# Fitting a minibinder to a bacterial monooxygenase

How can a binder cover an oily patch that has positive charges right beside it? On this target, a bacterial antibiotic biosynthesis monooxygenase, a helix displays arginines next to hydrophobic side chains, with a loop and a strand alongside. All structures here are computed, and every verdict on binding is a prediction drawn from a modeled interface.

Target: MIRALIERKLKKREHISKLIRQIRVAAMAQPGYISSETLVNTEDNSAITVISTWANVESWKKWKASKQRIAMEREIEPLLEQPEIIRTYQIISTEEMEYLEDPEGWLQQRERHSLGG

Starting minibinder, 90 residues: DEAKKRALKREVFRVDRALQNYLKIHIIYYLERGDEAKVAELEDINREFAGLLADVDEDWDEHTYEELRAKVADFKRAAAELEREARALQ

The binder meets the site with its first two helices. Each mutant is made from and compared with the reference, the best design so far. Mutations always refer to the binder.

## 1. A50L

Is the A50L mutant worth pursuing for binding? No, it is predicted to bind far worse. A50, on helix 2, rests against target M28, and with leucine no reliable pose emerges. The helix probably lies too close to the target to fit the larger side chain.

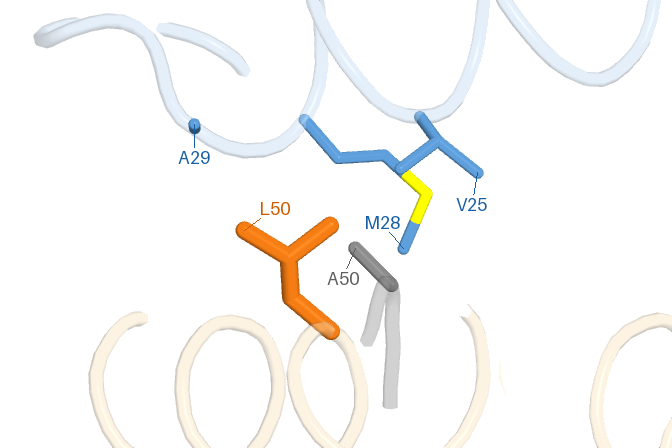
A50L near target V25, M28 and A29, with the old side chain gray, the new one orange and target residues blue. Each close-up shows one of several predicted models, with close polar atoms joined by dashes; the discussion ignores those that don't recur across predictions.

## 2. K9R+I27V

Might K9R+I27V make this a weaker binder? Yes, weaker in the model. On helix 1, arginine preserves the like-charge encounter between K9 and target R21, while the smaller valine still touches target I34. This pair alone cannot tell us which mutation is responsible.

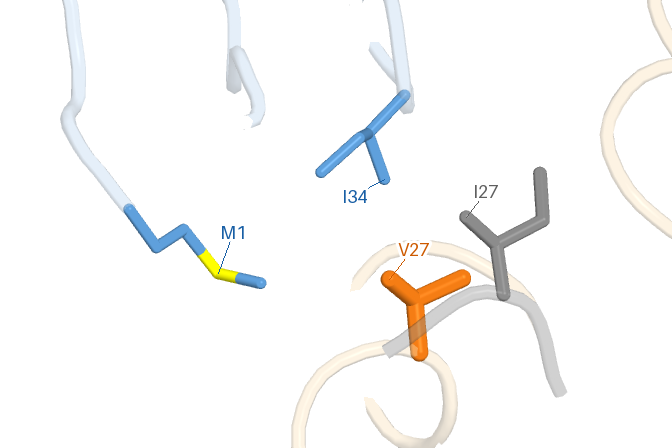
I27V beside target M1 and I34.

## 3. N46L+D57N

What is the predicted outcome of N46L+D57N? A large reduction, with no dependable pose. On helix 2, N46 lies against target Y33 and hydrogen-bonds to the I34 backbone, while D57 forms a salt bridge with target R21. Leucine cannot make that hydrogen bond and asparagine lacks the charge, so either could contribute.

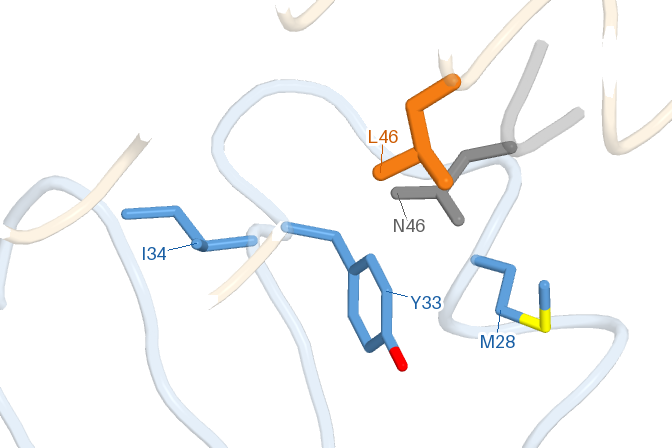
N46L laid onto the reference pose, near target M28, Y33 and I34.

## 4. Q20R+F49V

Is Q20R+F49V worth pursuing? No, modeled binding is far worse and the pose uncertain. Q20 on helix 1 leans on target R24, so arginine there may be repelled. Valine also removes an aromatic ring from helix 2 that grazes target M28.

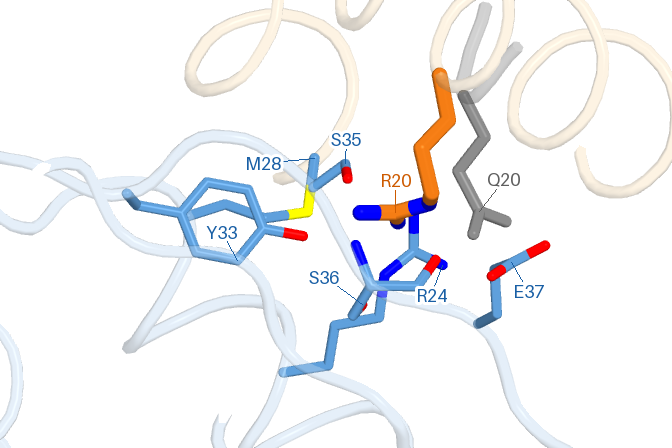
Q20R laid onto the reference pose, near target R24, M28 and Y33.

## 5. I27V

Could I27V alone weaken binding? Yes, it is predicted to be far weaker. Valine still meets target I34, but one carbon less may loosen the fit. The contacts explain neither the size of the drop nor why it was milder alongside K9R.

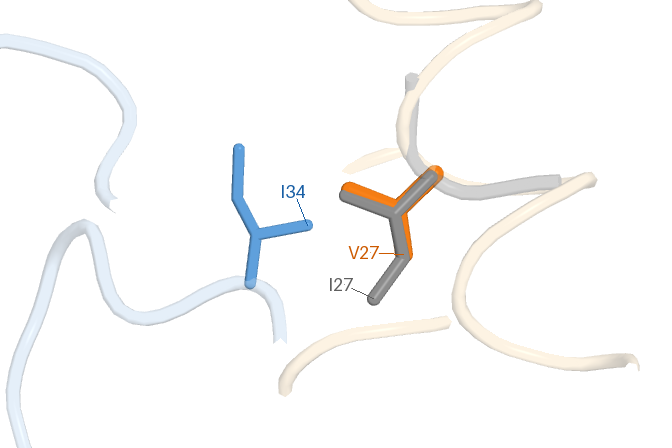
I27V beside target I34.

## 6. F13Q

What does F13Q do to predicted binding? It reduces it sharply, leaving no trustworthy pose. F13 on helix 1 lies against target R21. An aromatic face suits arginine's flat, charged tip, and glutamine presumably cannot replace it.

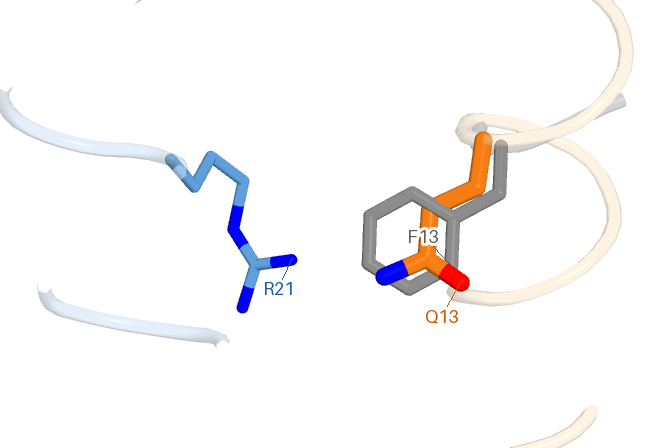
F13Q laid onto the reference pose, beside target R21.

## 7. F13Y

Is F13Y worth pursuing? Not for binding, which is predicted to be about the same. Tyrosine keeps the ring against target R21 and adds a hydrogen bond to it. Read alongside F13Q, this suggests that the ring matters more than a polar group.

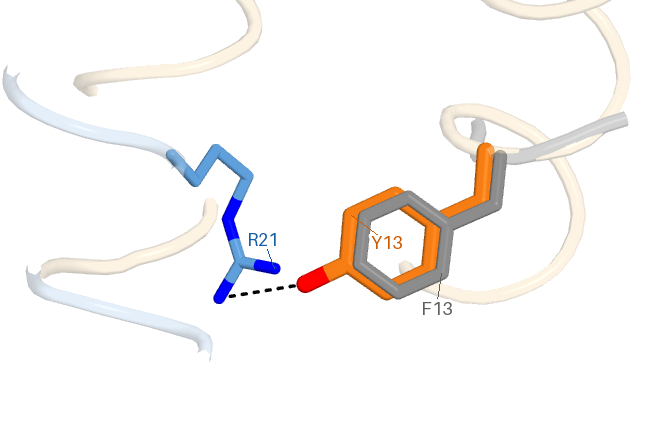
F13Y beside target R21.

## 8. E43D+A50E

Might E43D+A50E make a weaker binder? Yes, far weaker in the model, which finds no secure pose. E43 on helix 2 only brushes target G32 and Y33, whereas A50 sits on target M28. Bulk and charge at position 50 are the likelier problem, though the mutations are not separated.

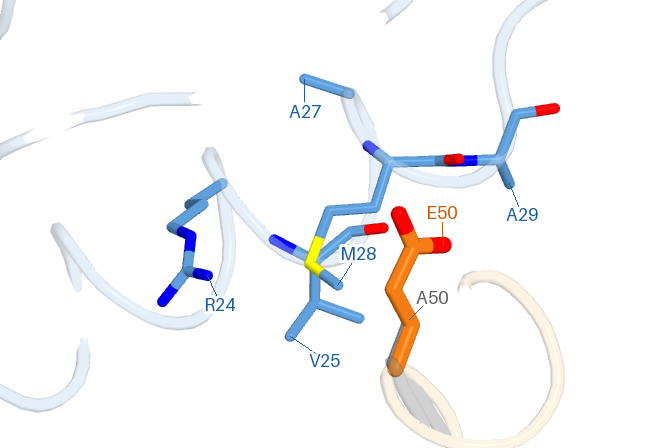
A50E laid onto the reference pose, near target V25, M28 and A29.

## 9. N46M

What is the predicted outcome of N46M? An improvement, so this mutant becomes the reference. Methionine gives up asparagine's hydrogen bond to the target I34 backbone but contacts M28 as well as Y33. Its flexible, unbranched chain may settle where the branched leucine of mutant 3 could not.

Elsewhere, binder I28 reaches target I34, and binder E43 hydrogen-bonds to the target G32 backbone. Binder K24 no longer sits near the like-charged target R3, and binder D57 loses touch with target K18.

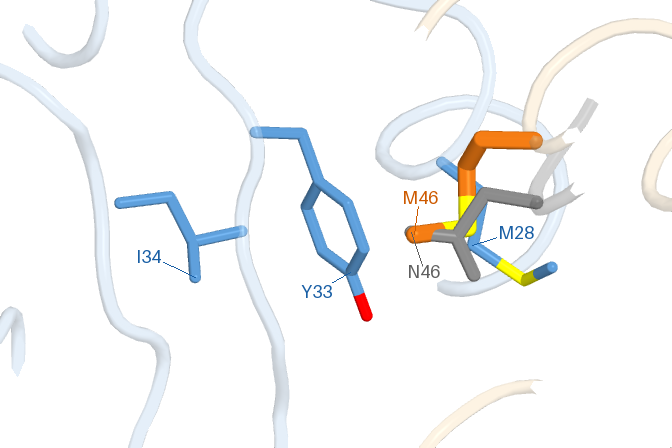
N46M among target M28, Y33 and I34.

## 10. E43D+D57N

Is E43D+D57N worth pursuing? No, it is expected to bind worse. The shorter aspartate loses the hydrogen bond to the target G32 backbone and only skims Y33. N57 still hydrogen-bonds to target R21, but the salt bridge is gone. Either loss could account for the decline.

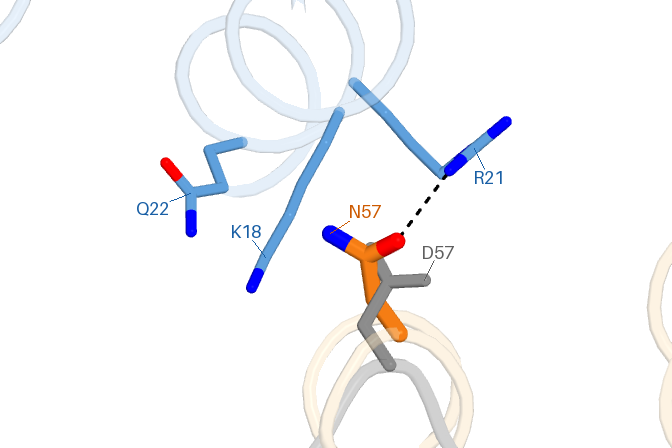
D57N near target K18, R21 and Q22.

## 11. F49K

Could F49K weaken binding? Yes, greatly, according to the prediction. F49 makes only glancing contact with target M28, yet with lysine the binder adopts a different pose, where K49 has no lasting target contact. The ring may support the binder's own packing, which interface contacts would not reveal.

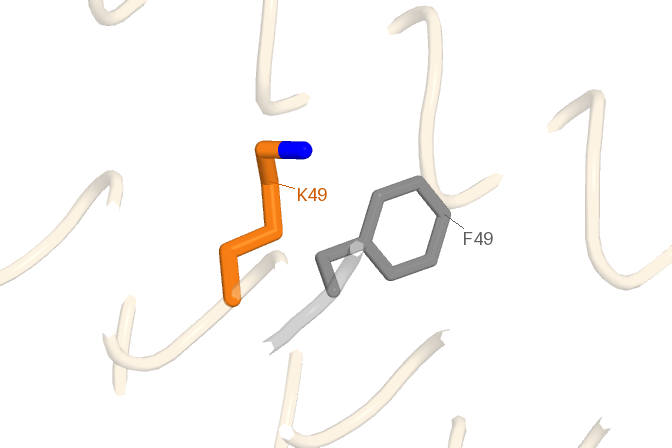
F49K with the old binder laid onto the new pose, and no target residue close enough to draw.

## 12. L53P

What does L53P do to modeled binding? It causes a large reduction, with no convincing pose. L53 covers target V25 and M28. Proline offers less hydrophobic reach and lacks the backbone NH that a helix needs, so it probably harms both the contact and helix 2.

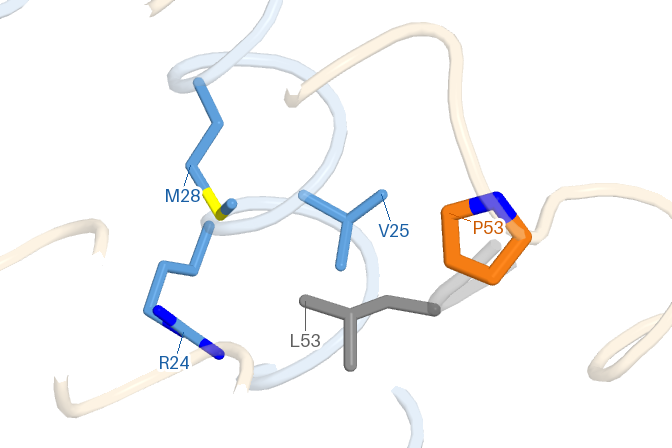
L53P laid onto the reference pose, near target R24, V25 and M28.

## 13. M46R+R69K

Is M46R+R69K worth pursuing? No, predicted binding is worse. R46 keeps contact with target M28 and Y33 and hydrogen-bonds to their backbones and that of I34. Position 69, on helix 3, stays off the interface, so suspicion falls on R46. Its new bonds may not repay the cost of partly burying a charge.

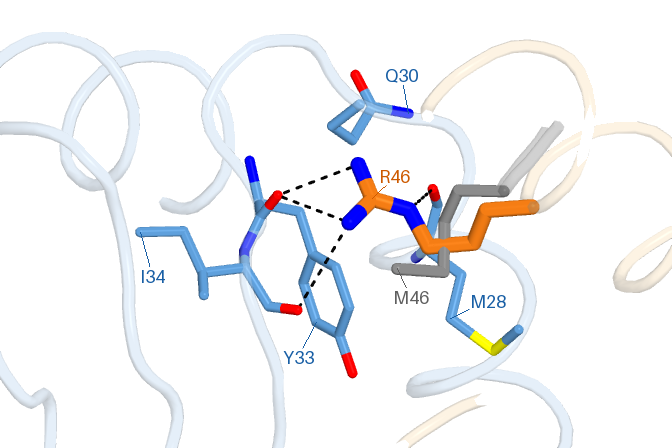
M46R near target M28, Y33 and I34.

## 14. K9F+Q20S

Might K9F+Q20S make a weaker binder? It is predicted to be stronger, in fact, and becomes the reference, carrying N46M with it. K9 has no steady target contact in the previous reference, whereas F9 lies against target R21. Q20 only grazes target R24, M28 and Y33, whereas S20 hydrogen-bonds to R24. Binder F49 also settles onto target M28. Both mutations offer an arginine a plausible partner, but neither can take the credit alone.

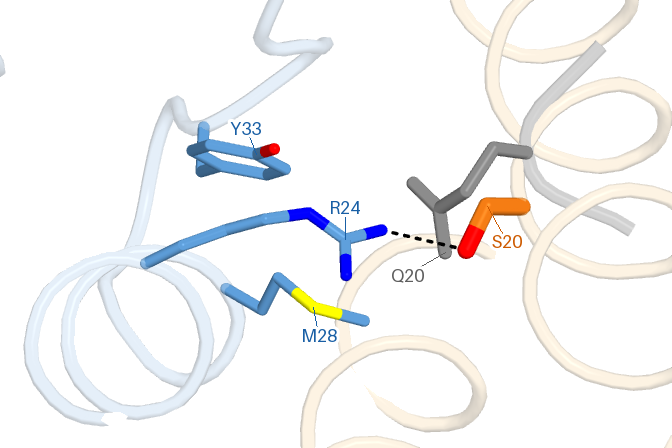
Q20S near target R24, M28 and Y33.

## 15. A50F+A54M

What is the predicted outcome of A50F+A54M? A steep reduction, and the pose cannot be trusted. A50 now nestles against target M28 and A29, while A54, a turn further along helix 2, just reaches target V25. Enlarging both probably holds the helix away from the target.

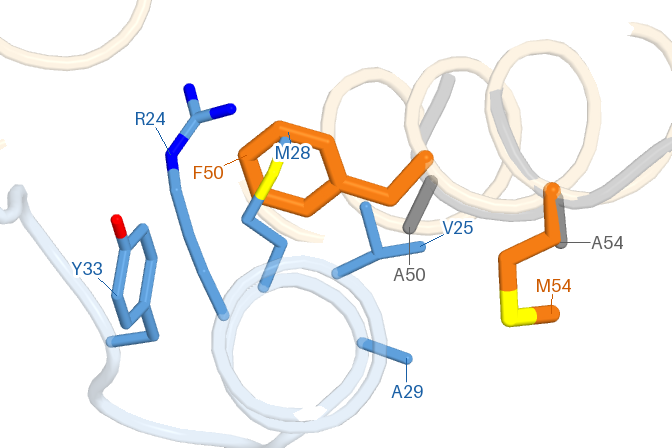
A50F and A54M laid onto the reference pose, near target V25, M28 and A29.

## 16. I28L

Is I28L worth pursuing? No, it binds worse in the model. Leucine at this helix 1 position touches target M1 and I34, just as isoleucine does. The contacts offer no explanation, though moving the branch point may subtly spoil the fit.

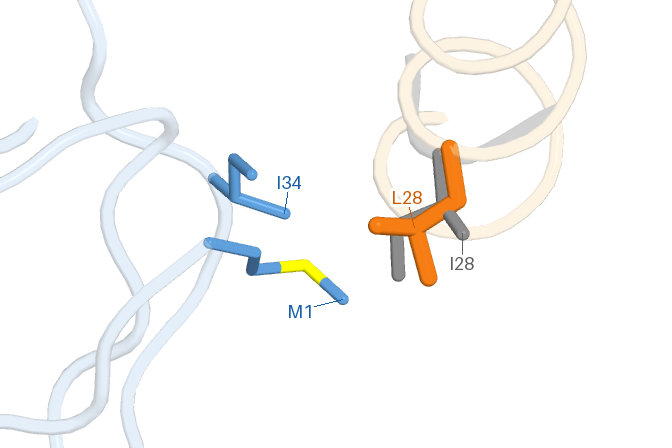
I28L beside target M1 and I34.

## 17. A50G

Could A50G weaken binding? The prediction is roughly equivalent, and the reference stays. Glycine trades alanine's packing against target M28 and A29 for faint contact with V25 and M28. Binder F49 also slips off target M28, and binder L53 off V25. Smallness at position 50 seems to matter more than the methyl group itself.

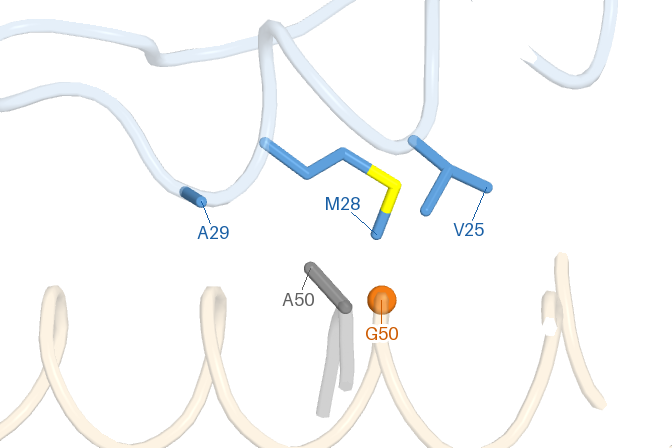
A50G near target V25, M28 and A29.

## 18. F9L+A50I

What does F9L+A50I do to predicted binding? It reduces it greatly, with no reliable pose. Leucine removes the ring lying against target R21, and isoleucine adds bulk facing target M28 and A29. Crowding would fit every earlier enlargement at position 50, but F9L may contribute too.

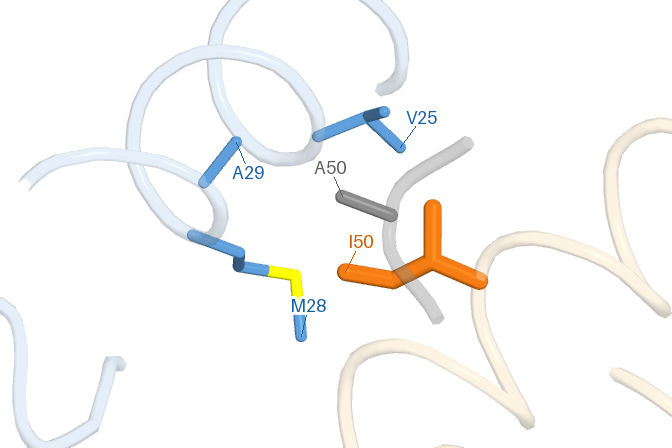
A50I laid onto the reference pose, near target V25, M28 and A29.

## What the predictions favor

The best design is mutant 14, which carries K9F+Q20S+N46M. It has a confidently modeled interface and is predicted to bind far better than the start.

Final sequence: DEAKKRALFREVFRVDRALSNYLKIHIIYYLERGDEAKVAELEDIMREFAGLLADVDEDWDEHTYEELRAKVADFKRAAAELEREARALQ

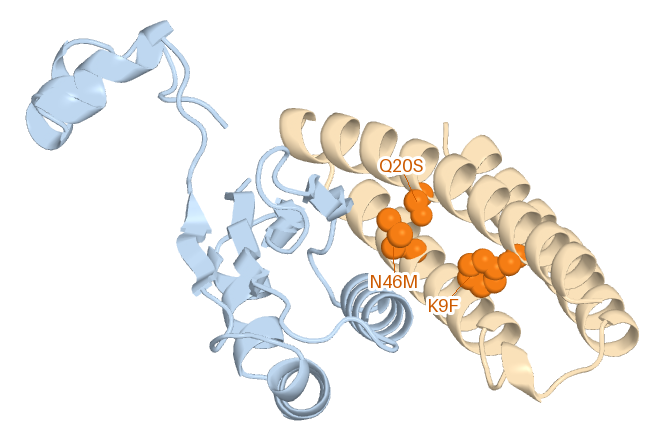
The final complex, with the target pale blue, the binder pale orange and the side chains that differ from the start as orange spheres.

Around target R21, the predictions favor an aromatic ring at binder position 13, either phenylalanine or tyrosine, and an acid at 57. They also favor F9 and S20, tested as a pair, with S20 joining binder D16 in engaging target R24.

Over target V25, M28, A29 and Y33, they favor methionine at binder position 46, phenylalanine at 49, leucine at 53 and nothing larger than alanine at 50. Isoleucine is preferred at binder positions 27 and 28 against target I34, and glutamate at 43 has the reach for the target G32 backbone.

The changes to avoid are bulk at position 50, proline in helix 2, loss of the ring at 13 or 49, and positive charge on the hydrophobic patch. In these models, an added hydrogen bond helps less reliably than a side chain whose size and chemistry suit its place.